User: How can a nanobody grip a site where greasy helical side chains sit right beside negatively charged aspartates? The target is a DUF1826 domain-containing protein from Nitrosomonadales.

Target sequence: MGVAIQYQSLPLPEMEPSSELLRLIDIFKPETQVVIAKRNPDPVIDAYLTVVAHQMGGGFRHVLKAGSTVPHHLLPAHTGQEAFAADINQLVGVYVDLLDCPSVGLRLEVVNHAMCPRFHVDHVGIRLLCTYRGPATEWLEDAYADRGKLGPAPPGVPDENSGVILNPAGIHRAAPYAIVLLKGSQWQGNEGSGIIHRSPIVPSNMAPRVLLALDALW

Starting nanobody: QVQLQESGGGLVQAGGSLRLTCALSERALSMARLGWFRQPPGKEREFVASLGRIFGIAHYTDSVKGRFTISRDNAENTLYLQMNSLKTEDTAVYYCAAARTTPAGRPEEYDYWGQGTQVTVSS

Predicted complex (target, then binder):
Amino acid sequence: MGVAIQYQSLPLPEMEPSSELLRLIDIFKPETQVVIAKRNPDPVIDAYLTVVAHQMGGGFRHVLKAGSTVPHHLLPAHTGQEAFAADINQLVGVYVDLLDCPSVGLRLEVVNHAMCPRFHVDHVGIRLLCTYRGPATEWLEDAYADRGKLGPAPPGVPDENSGVILNPAGIHRAAPYAIVLLKGSQWQGNEGSGIIHRSPIVPSNMAPRVLLALDALW
Amino acid sequence: QVQLQESGGGLVQAGGSLRLTCALSERALSMARLGWFRQPPGKEREFVASLGRIFGIAHYTDSVKGRFTISRDNAENTLYLQMNSLKTEDTAVYYCAAARTTPAGRPEEYDYWGQGTQVTVSS
Repeated sequence: MGVAIQYQSLPLPEMEPSSELLRLIDIFKPETQVVIAKRNPDPVIDAYLTVVAHQMGGGFRHVLKAGSTVPHHLLPAHTGQEAFAADINQLVGVYVDLLDCPSVGLRLEVVNHAMCPRFHVDHVGIRLLCTYRGPATEWLEDAYADRGKLGPAPPGVPDENSGVILNPAGIHRAAPYAIVLLKGSQWQGNEGSGIIHRSPIVPSNMAPRVLLALDALW
Repeated sequence: QVQLQESGGGLVQAGGSLRLTCALSERALSMARLGWFRQPPGKEREFVASLGRIFGIAHYTDSVKGRFTISRDNAENTLYLQMNSLKTEDTAVYYCAAARTTPAGRPEEYDYWGQGTQVTVSS
């Protein structure tokens, strides 16, 4: 049994949540499919990832019980390691407080090269995403989408030509470090819905992209 | 130092109301989750309600939903349990508790406990 050090070492006044963070509760509104809470980039984390991201392979997956912290050995040793671990642990704490789940499936995805994935809906409940390095997640407003065009498309037909995008003005992208909550089709009452989203193209000068994903485990 | 102390228990007739108070040290107030548990006569301690620190989201055991309300007052360093429409099966020793981390609502997941206050509901 490890010591649960996260969160409880901080003084009381610094623990009041910002108005931006409090927006995350809006995800529970039936009509809401995505919520964004903006955060300022952390230059210490930026510098750390600039040095170590190419050493992380594809990243890692780990199951965290509520109250646990990410094992430091999963992160490369270098100046900034503790700052990155602390931020991951903060996001886990926020996510667990929001959903009251007993465990969290944590994925750190490190993507060096990838074709731009197509717009899709995840078959999950509420997922938390945070992109630390590289371009962040894109989503398509439902009013500007033809859901009938989701799924397999003829080879070589990008989303821009498949008919799924009725109006490109409906495409939005999160900022780096932002907390993004996505509501998927498995959430109660959300069948047939779920946020239409995709991974962006990763320019070579911004690779590898580093993305944290959290899923509740019941 | 983490300290919790319940008060407000007593004897009440079925259908009545009672408000439990838990005085919290500053350290207890900063915990990830605060909760109320109860131990009915001859039974194990069971979850009643909890409150998350960040979003203030309350969770309740099914038998108390709609009748009990958990709340907190940070200025007074106090956690409350408002109990309405009390039933004889609500008779128990009630405990407030704090968890350093966000637990799933089992007693073994809570790190700090008060001494308990007796609630007796007569018919």

Advisor: It has to cover nonpolar surface without leaving carboxylates stripped of water and short of partners. At the start, binder CDR2 residues I54, F55 and I57 lie against a patch that includes target I25, V94 and L98, while binder R33 forms a salt bridge with target D100. Numbering is sequential along each chain, with no antibody scheme. All structures and effects here are computed predictions, with nothing measured in a lab. Each mutant is built on and compared with the template, the best design so far.

User: What does I57L+T101I do?

Advisor: The predicted effect is neutral, so the template stays. In CDR2, L57 touches target I25 and L98 as isoleucine does, and in CDR3, I101 keeps threonine's contact with target G67. The pose shifts and binder T102 gains a backbone hydrogen bond with that glycine, to no net advantage.

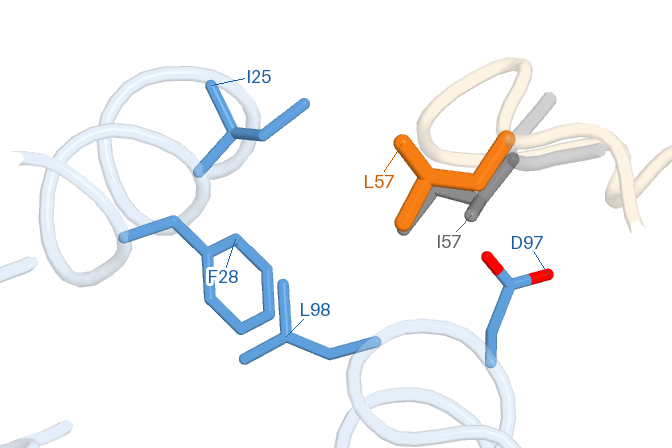
I57L is shown near target I25, F28, D97 and L98, with the old side chain gray, the new one orange and target residues blue. The close-ups each come from a single predicted structure, whose polar contacts are dashed; the text follows the consensus of the predictions, so the two can differ.

User: And S30F, in CDR1?

Advisor: Predicted binding is about the same, and the mutation is dropped. Serine has no steady partner, whereas phenylalanine reaches target P13 in a shifted pose. An added nonpolar contact does not automatically improve a design.

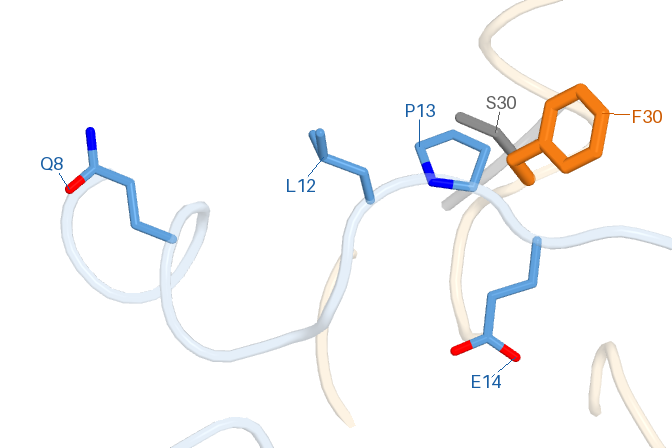
S30F is shown with target Q8, L12, P13 and E14.

User: What about G56K?

Advisor: This mutant is a better predicted binder and becomes the template. The CDR2 glycine makes no lasting contact, and lysine only grazes target D97 as the pose shifts. A positive charge may suit this acidic neighborhood, or replacing glycine may restrain the loop, but so faint a contact settles neither idea.

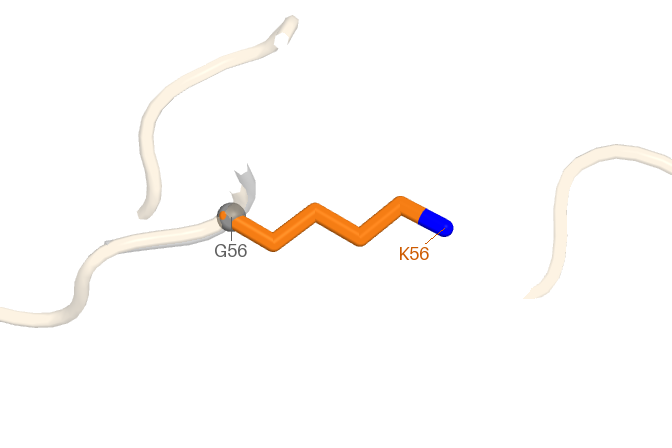
G56K is shown with no target residue close enough to draw.

User: How does R100N fare?

Advisor: It makes no real difference to predicted binding, so the template keeps R100. This CDR3 arginine only brushes target Q8, and asparagine has no steady contact, which suggests there is little to lose.

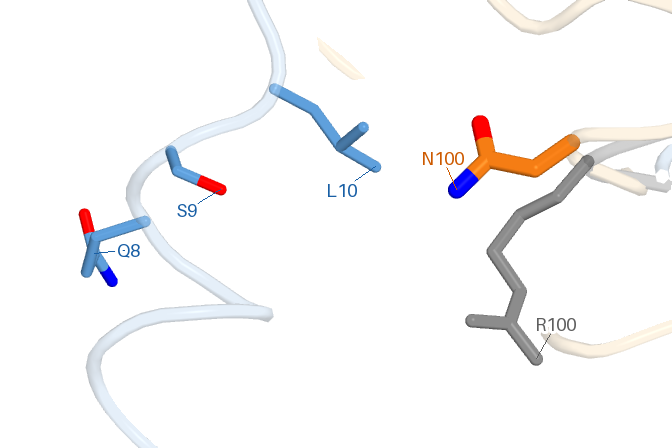
R100N is shown beside target Q8, S9 and L10.

User: What happens with I54V+F55S?

Advisor: The predicted effect is strongly negative, and both mutations are discarded. In the template, I54 lies against target P17, V94 and D97, while F55 covers target L22, L24, I25, V94, D97 and L98. Both also hydrogen-bond to target D97 through their backbones. The mutant cannot be placed reliably on the target. Smaller side chains probably leave the hydrophobic patch unfilled, though the two changes cannot be judged separately.

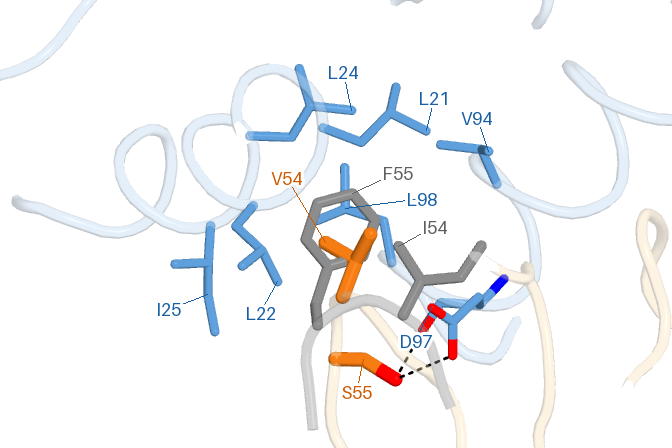
I54V+F55S is shown with target L21, L22, L24, I25, V94, D97 and L98.

User: And I57M?

Advisor: It gives a poorer predicted binder, so I57 stays. Methionine keeps the contact with target I25 but trades target L98 for F28. Since leucine retains both original contacts in the earlier neutral pair, a compact, branched side chain may fit best here.

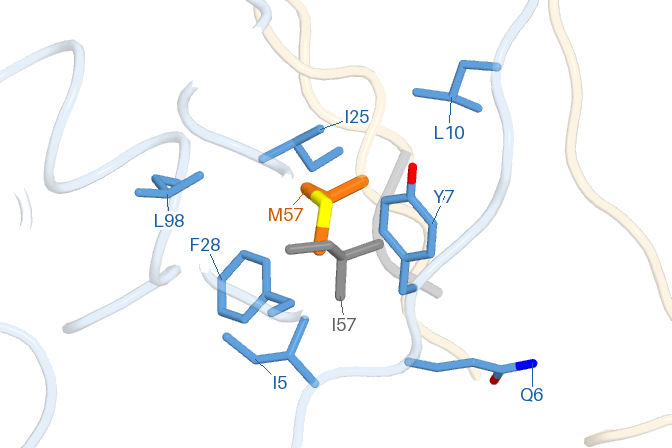
I57M is shown among target residues including I25, F28 and L98.

User: What does H59M+P103R do?

Advisor: That mutant is a far poorer predicted binder and is set aside. In CDR2, methionine still touches target D100 but loses histidine's hydrogen bond to it. In CDR3, proline rests against target C101 and P102, while arginine reaches only P102 in the shifted pose. Taking a polar partner from a carboxylate is plausibly costly, but either mutation could be responsible.

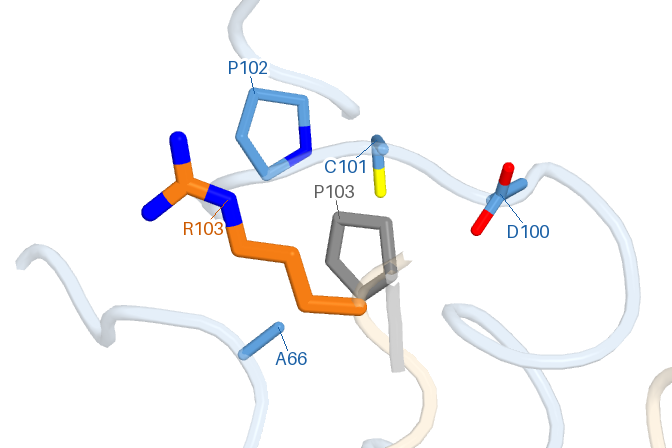
P103R is shown with target A66, D100, C101 and P102.

User: How about L34N+G105Y?

Advisor: The predicted effect is positive, and both mutations enter the template. Position 34 in CDR1 has no steady target contact before or after. In CDR3, tyrosine donates a hydrogen bond to target D100 where glycine offers nothing, and binder T102 gains one to the same aspartate. Satisfying that carboxylate is a likely explanation, although an indirect contribution from L34N remains possible.

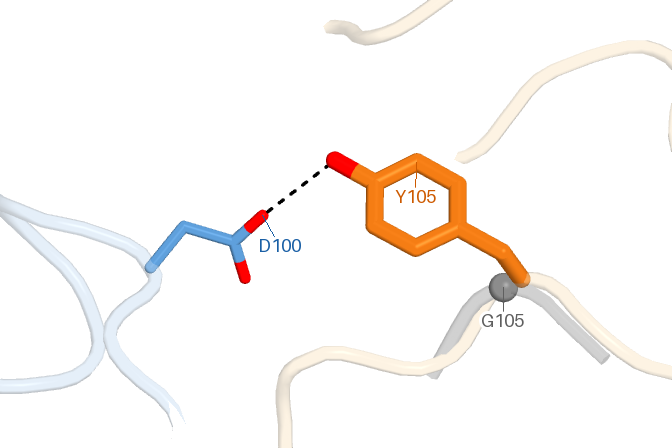
G105Y is shown with target D100.

User: What comes of A32G?

Advisor: A better predicted binder results, and it becomes the template. Alanine and glycine at this CDR1 position both merely skim target D97, so the contacts do not explain the gain. The pose shifts, perhaps because glycine allows the loop to settle differently.

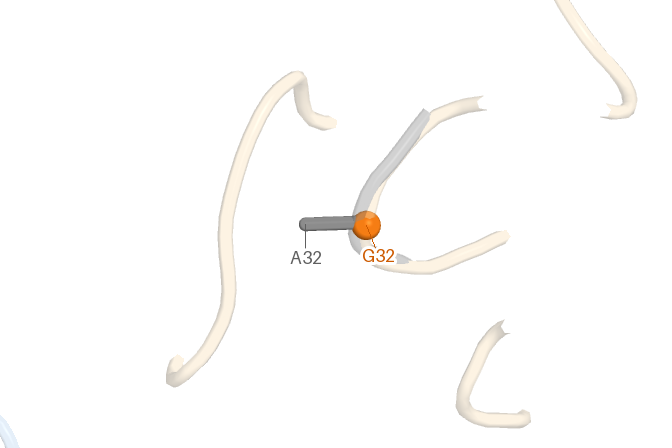
A32G is shown without target residues, as none lies near enough.

User: And S30L+P103R?

Advisor: Together they have a positive predicted effect and are carried forward. L30 meets target M15, where serine has no stable contact. R103 keeps proline's contacts with target D100, C101 and P102 and extends to target A66 and V96. It also forms a salt bridge with target D100 and a hydrogen bond to its backbone, so both arginine's long stem and its charged tip seem useful.

The pose rearranges too. Binder R33 switches its salt bridge from target D100 to D97, binder I54 reaches target L21, and binder T102 hydrogen-bonds to the backbone of target G93. Binder R53 and F55 lose their backbone bonds to target D97. P103R also appears in the far poorer mutant with H59M, so its companion mutation or the surrounding template evidently matters.

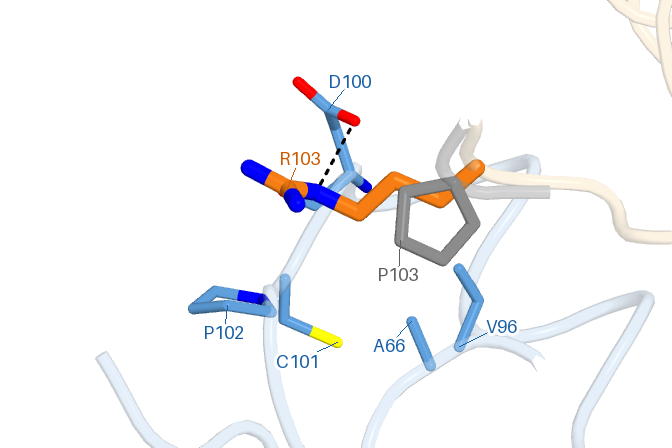
P103R is shown with target A66, V96, D100, C101 and P102, with the old binder overlaid on the new pose.

User: What about I54N+F55I?

Advisor: This is a much poorer predicted binder, leaving the template unchanged. Binder I54 and F55 normally cover the patch around target L21, L22, V94 and L98, and without them no dependable binding arrangement emerges. Asparagine brings a polar amide to a greasy surface, and isoleucine lacks phenylalanine's broad ring. Either or both may account for the loss.

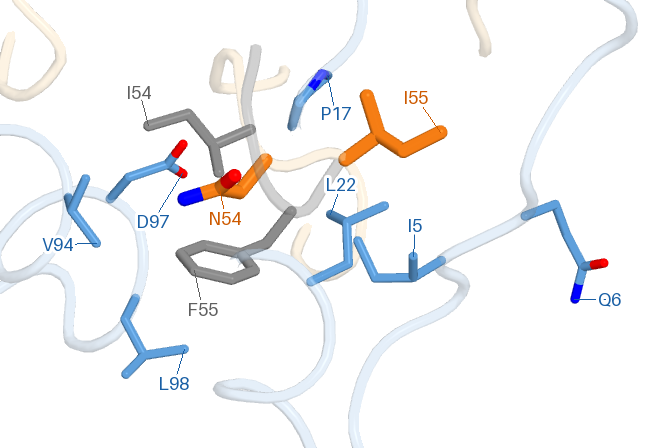
I54N+F55I is overlaid on the template's pose, near target residues including P17, L22, V94, D97 and L98.

User: How does F55P+R103L fare?

Advisor: Its predicted effect is large and negative, so neither mutation is kept. The mutant has no reliable position on the target. Proline removes the ring that covers the hydrophobic patch and constrains the backbone, while leucine cannot reproduce arginine's salt bridge to target D100. Two parts of the interface are probably disturbed at once.

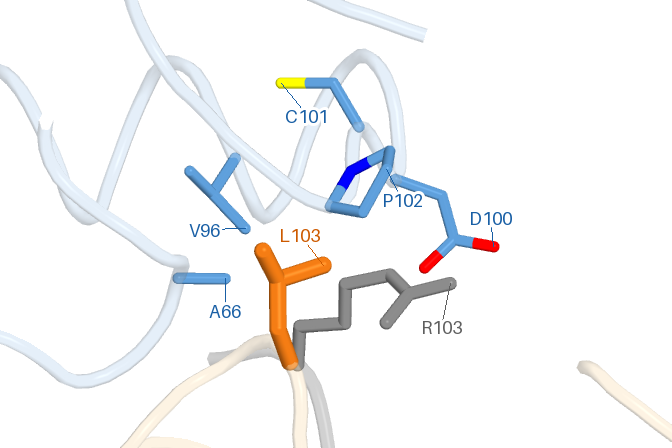
R103L is overlaid on the template's pose, with target A66, V96, D100, C101 and P102.

User: What does Y105D do?

Advisor: It makes a far poorer predicted binder, and Y105 stays. Tyrosine lies against target D100 and hydrogen-bonds to it, whereas aspartate makes no steady contact and probably repels it. Binder R33 swings back from target D97 to D100, and binder R53 and F55 regain their backbone bonds to target D97. Binder T102 loses its bond to target G93, and binder R103 leaves target V96. As a single mutation, this ties the loss directly to position 105.

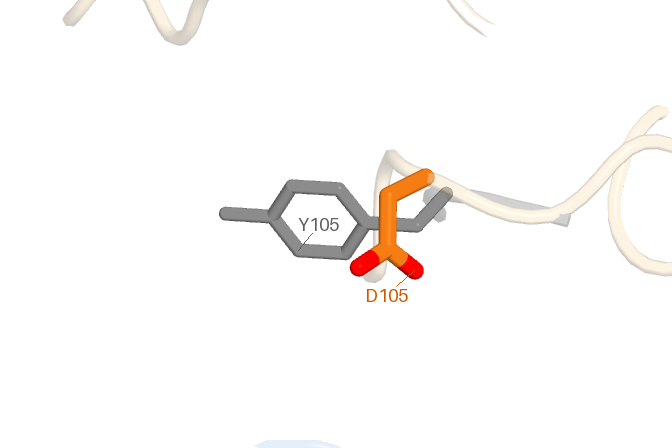
Y105D is shown with the old binder overlaid on the new pose and no target residue close enough to draw.

User: And I57W?

Advisor: The predicted effect is sharply negative, so the template keeps isoleucine. I57 fits against target I25 and L98, but with tryptophan no convincing complex is modelled. The indole is probably too bulky. Together with the methionine result, this suggests that shape matters here as well as hydrophobicity.

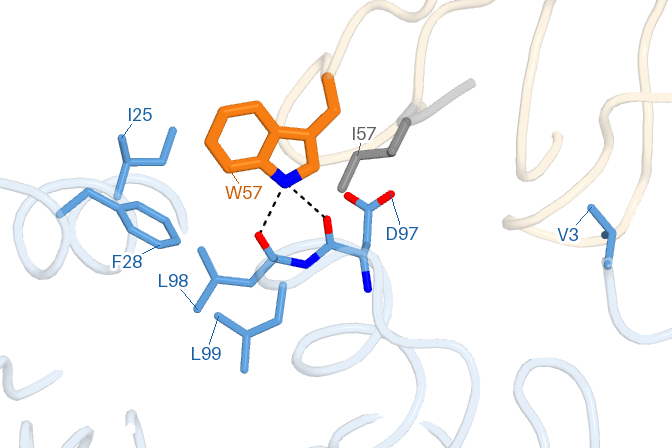
I57W is shown with target V3, I25, F28, D97, L98 and L99.

User: What happens with L29P+R103Y?

Advisor: The mutant is a poorer predicted binder and is not adopted. In CDR1, leucine's glancing contact with target M15 gives way to proline against target L12. Y103 still touches target A66, D100, C101 and P102, but loses target V96 and both the salt bridge and hydrogen bond to target D100. As the pose shifts, binder L30 gains target P17 and binder M31 gains target Q90 and G93, while binder R33 loses its bridge to target D97 and binder T101 leaves target G67. The extra packing apparently cannot repay the lost polar interactions.

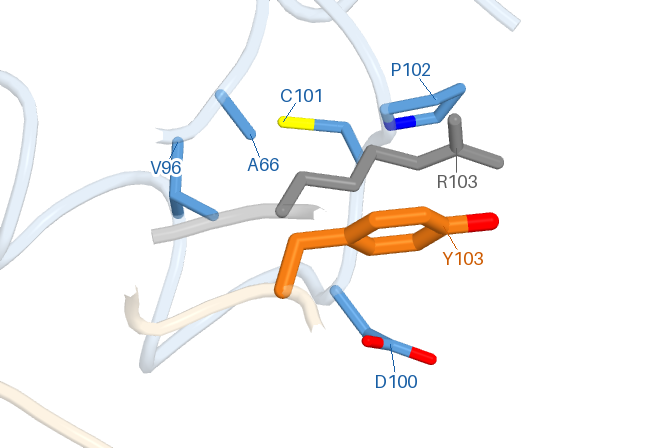
R103Y is shown with target A66, V96, D100, C101 and P102.

User: How about L30F+R103V?

Advisor: A far poorer predicted binder comes out, and the template stands. In the template, L30 touches target M15 and R103 pairs with target D100, but the mutant's placement is too uncertain to assign contacts. Valine has neither arginine's reach nor its charge, a plausible cause, although the larger residue at position 30 may contribute.

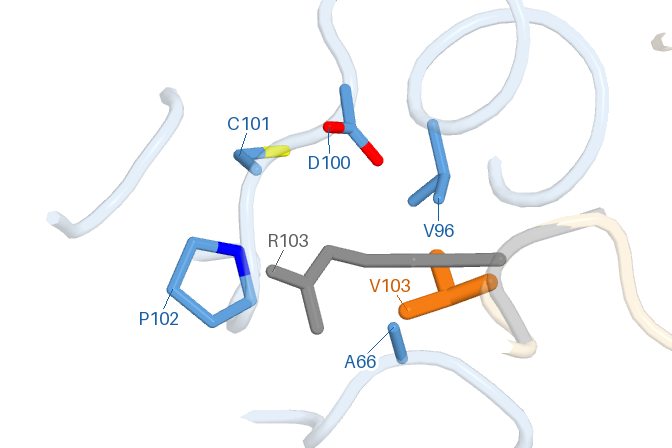
R103V is overlaid on the template's pose, beside target A66, V96, D100, C101 and P102.

User: And E26F?

Advisor: The predicted effect is negative, so E26 is retained. This CDR1 glutamate rests against target M15, whereas phenylalanine meets target L12 instead. That exchange alone does not clearly explain the decline.

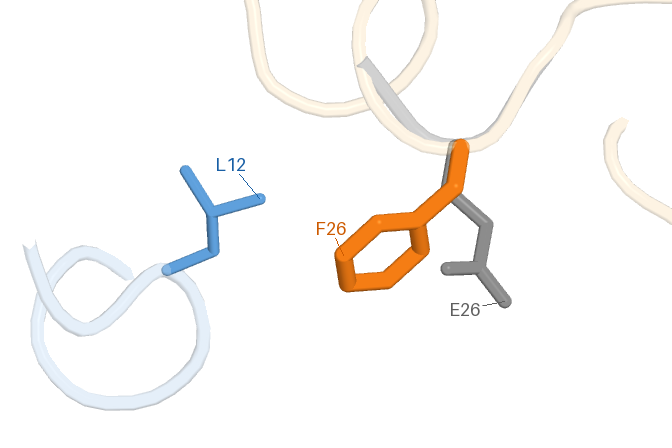
E26F is shown with target L12, with the old binder overlaid on the new pose.

User: Which design comes out best overall?

Advisor: The template carrying S30L+A32G+L34N+G56K+P103R+G105Y. It is a far better predicted binder than the starting nanobody, and its interface is modelled with confidence.

Final sequence: QVQLQESGGGLVQAGGSLRLTCALSERALLMGRNGWFRQPPGKEREFVASLGRIFKIAHYTDSVKGRFTISRDNAENTLYLQMNSLKTEDTAVYYCAAARTTRAYRPEEYDYWGQGTQVTVSS

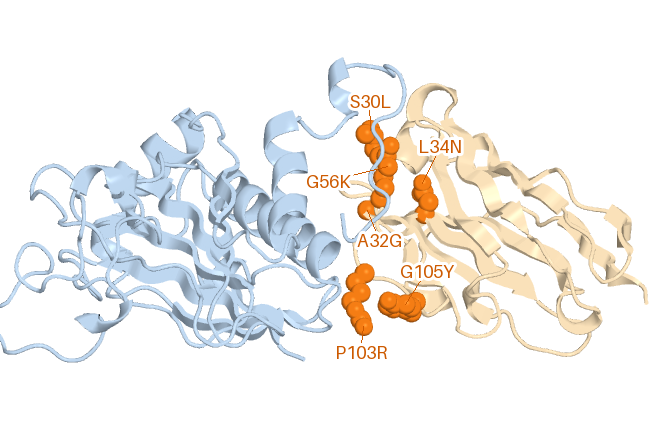
The whole final complex is shown with the target pale blue, the binder pale orange and side chains that differ from the start as orange spheres.

User: So what does this target want from a binder?

Advisor: The predictions favor a hydrophobic CDR2 anchor beside polar partners for the aspartates. Binder I54, aromatic F55 and compact, branched I57 cover the helical patch around target L22, I25, V94 and L98. Target D100 is best served by a long, positive side chain at binder position 103 and a hydrogen-bonding tyrosine at 105, with binder H59 alongside, while binder R33 pairs with target D97. At the edge, binder E26 and L30 rest on target M15. Binder G32 and K56 are favored too, despite little direct contact.

The predictions argue against shrinking the binder's 54 and 55 pair or making it polar, putting methionine or tryptophan at 57, and placing phenylalanine at 26 or a negative charge at 105. They also favor keeping binder H59 and R103, though that evidence comes only from paired mutations.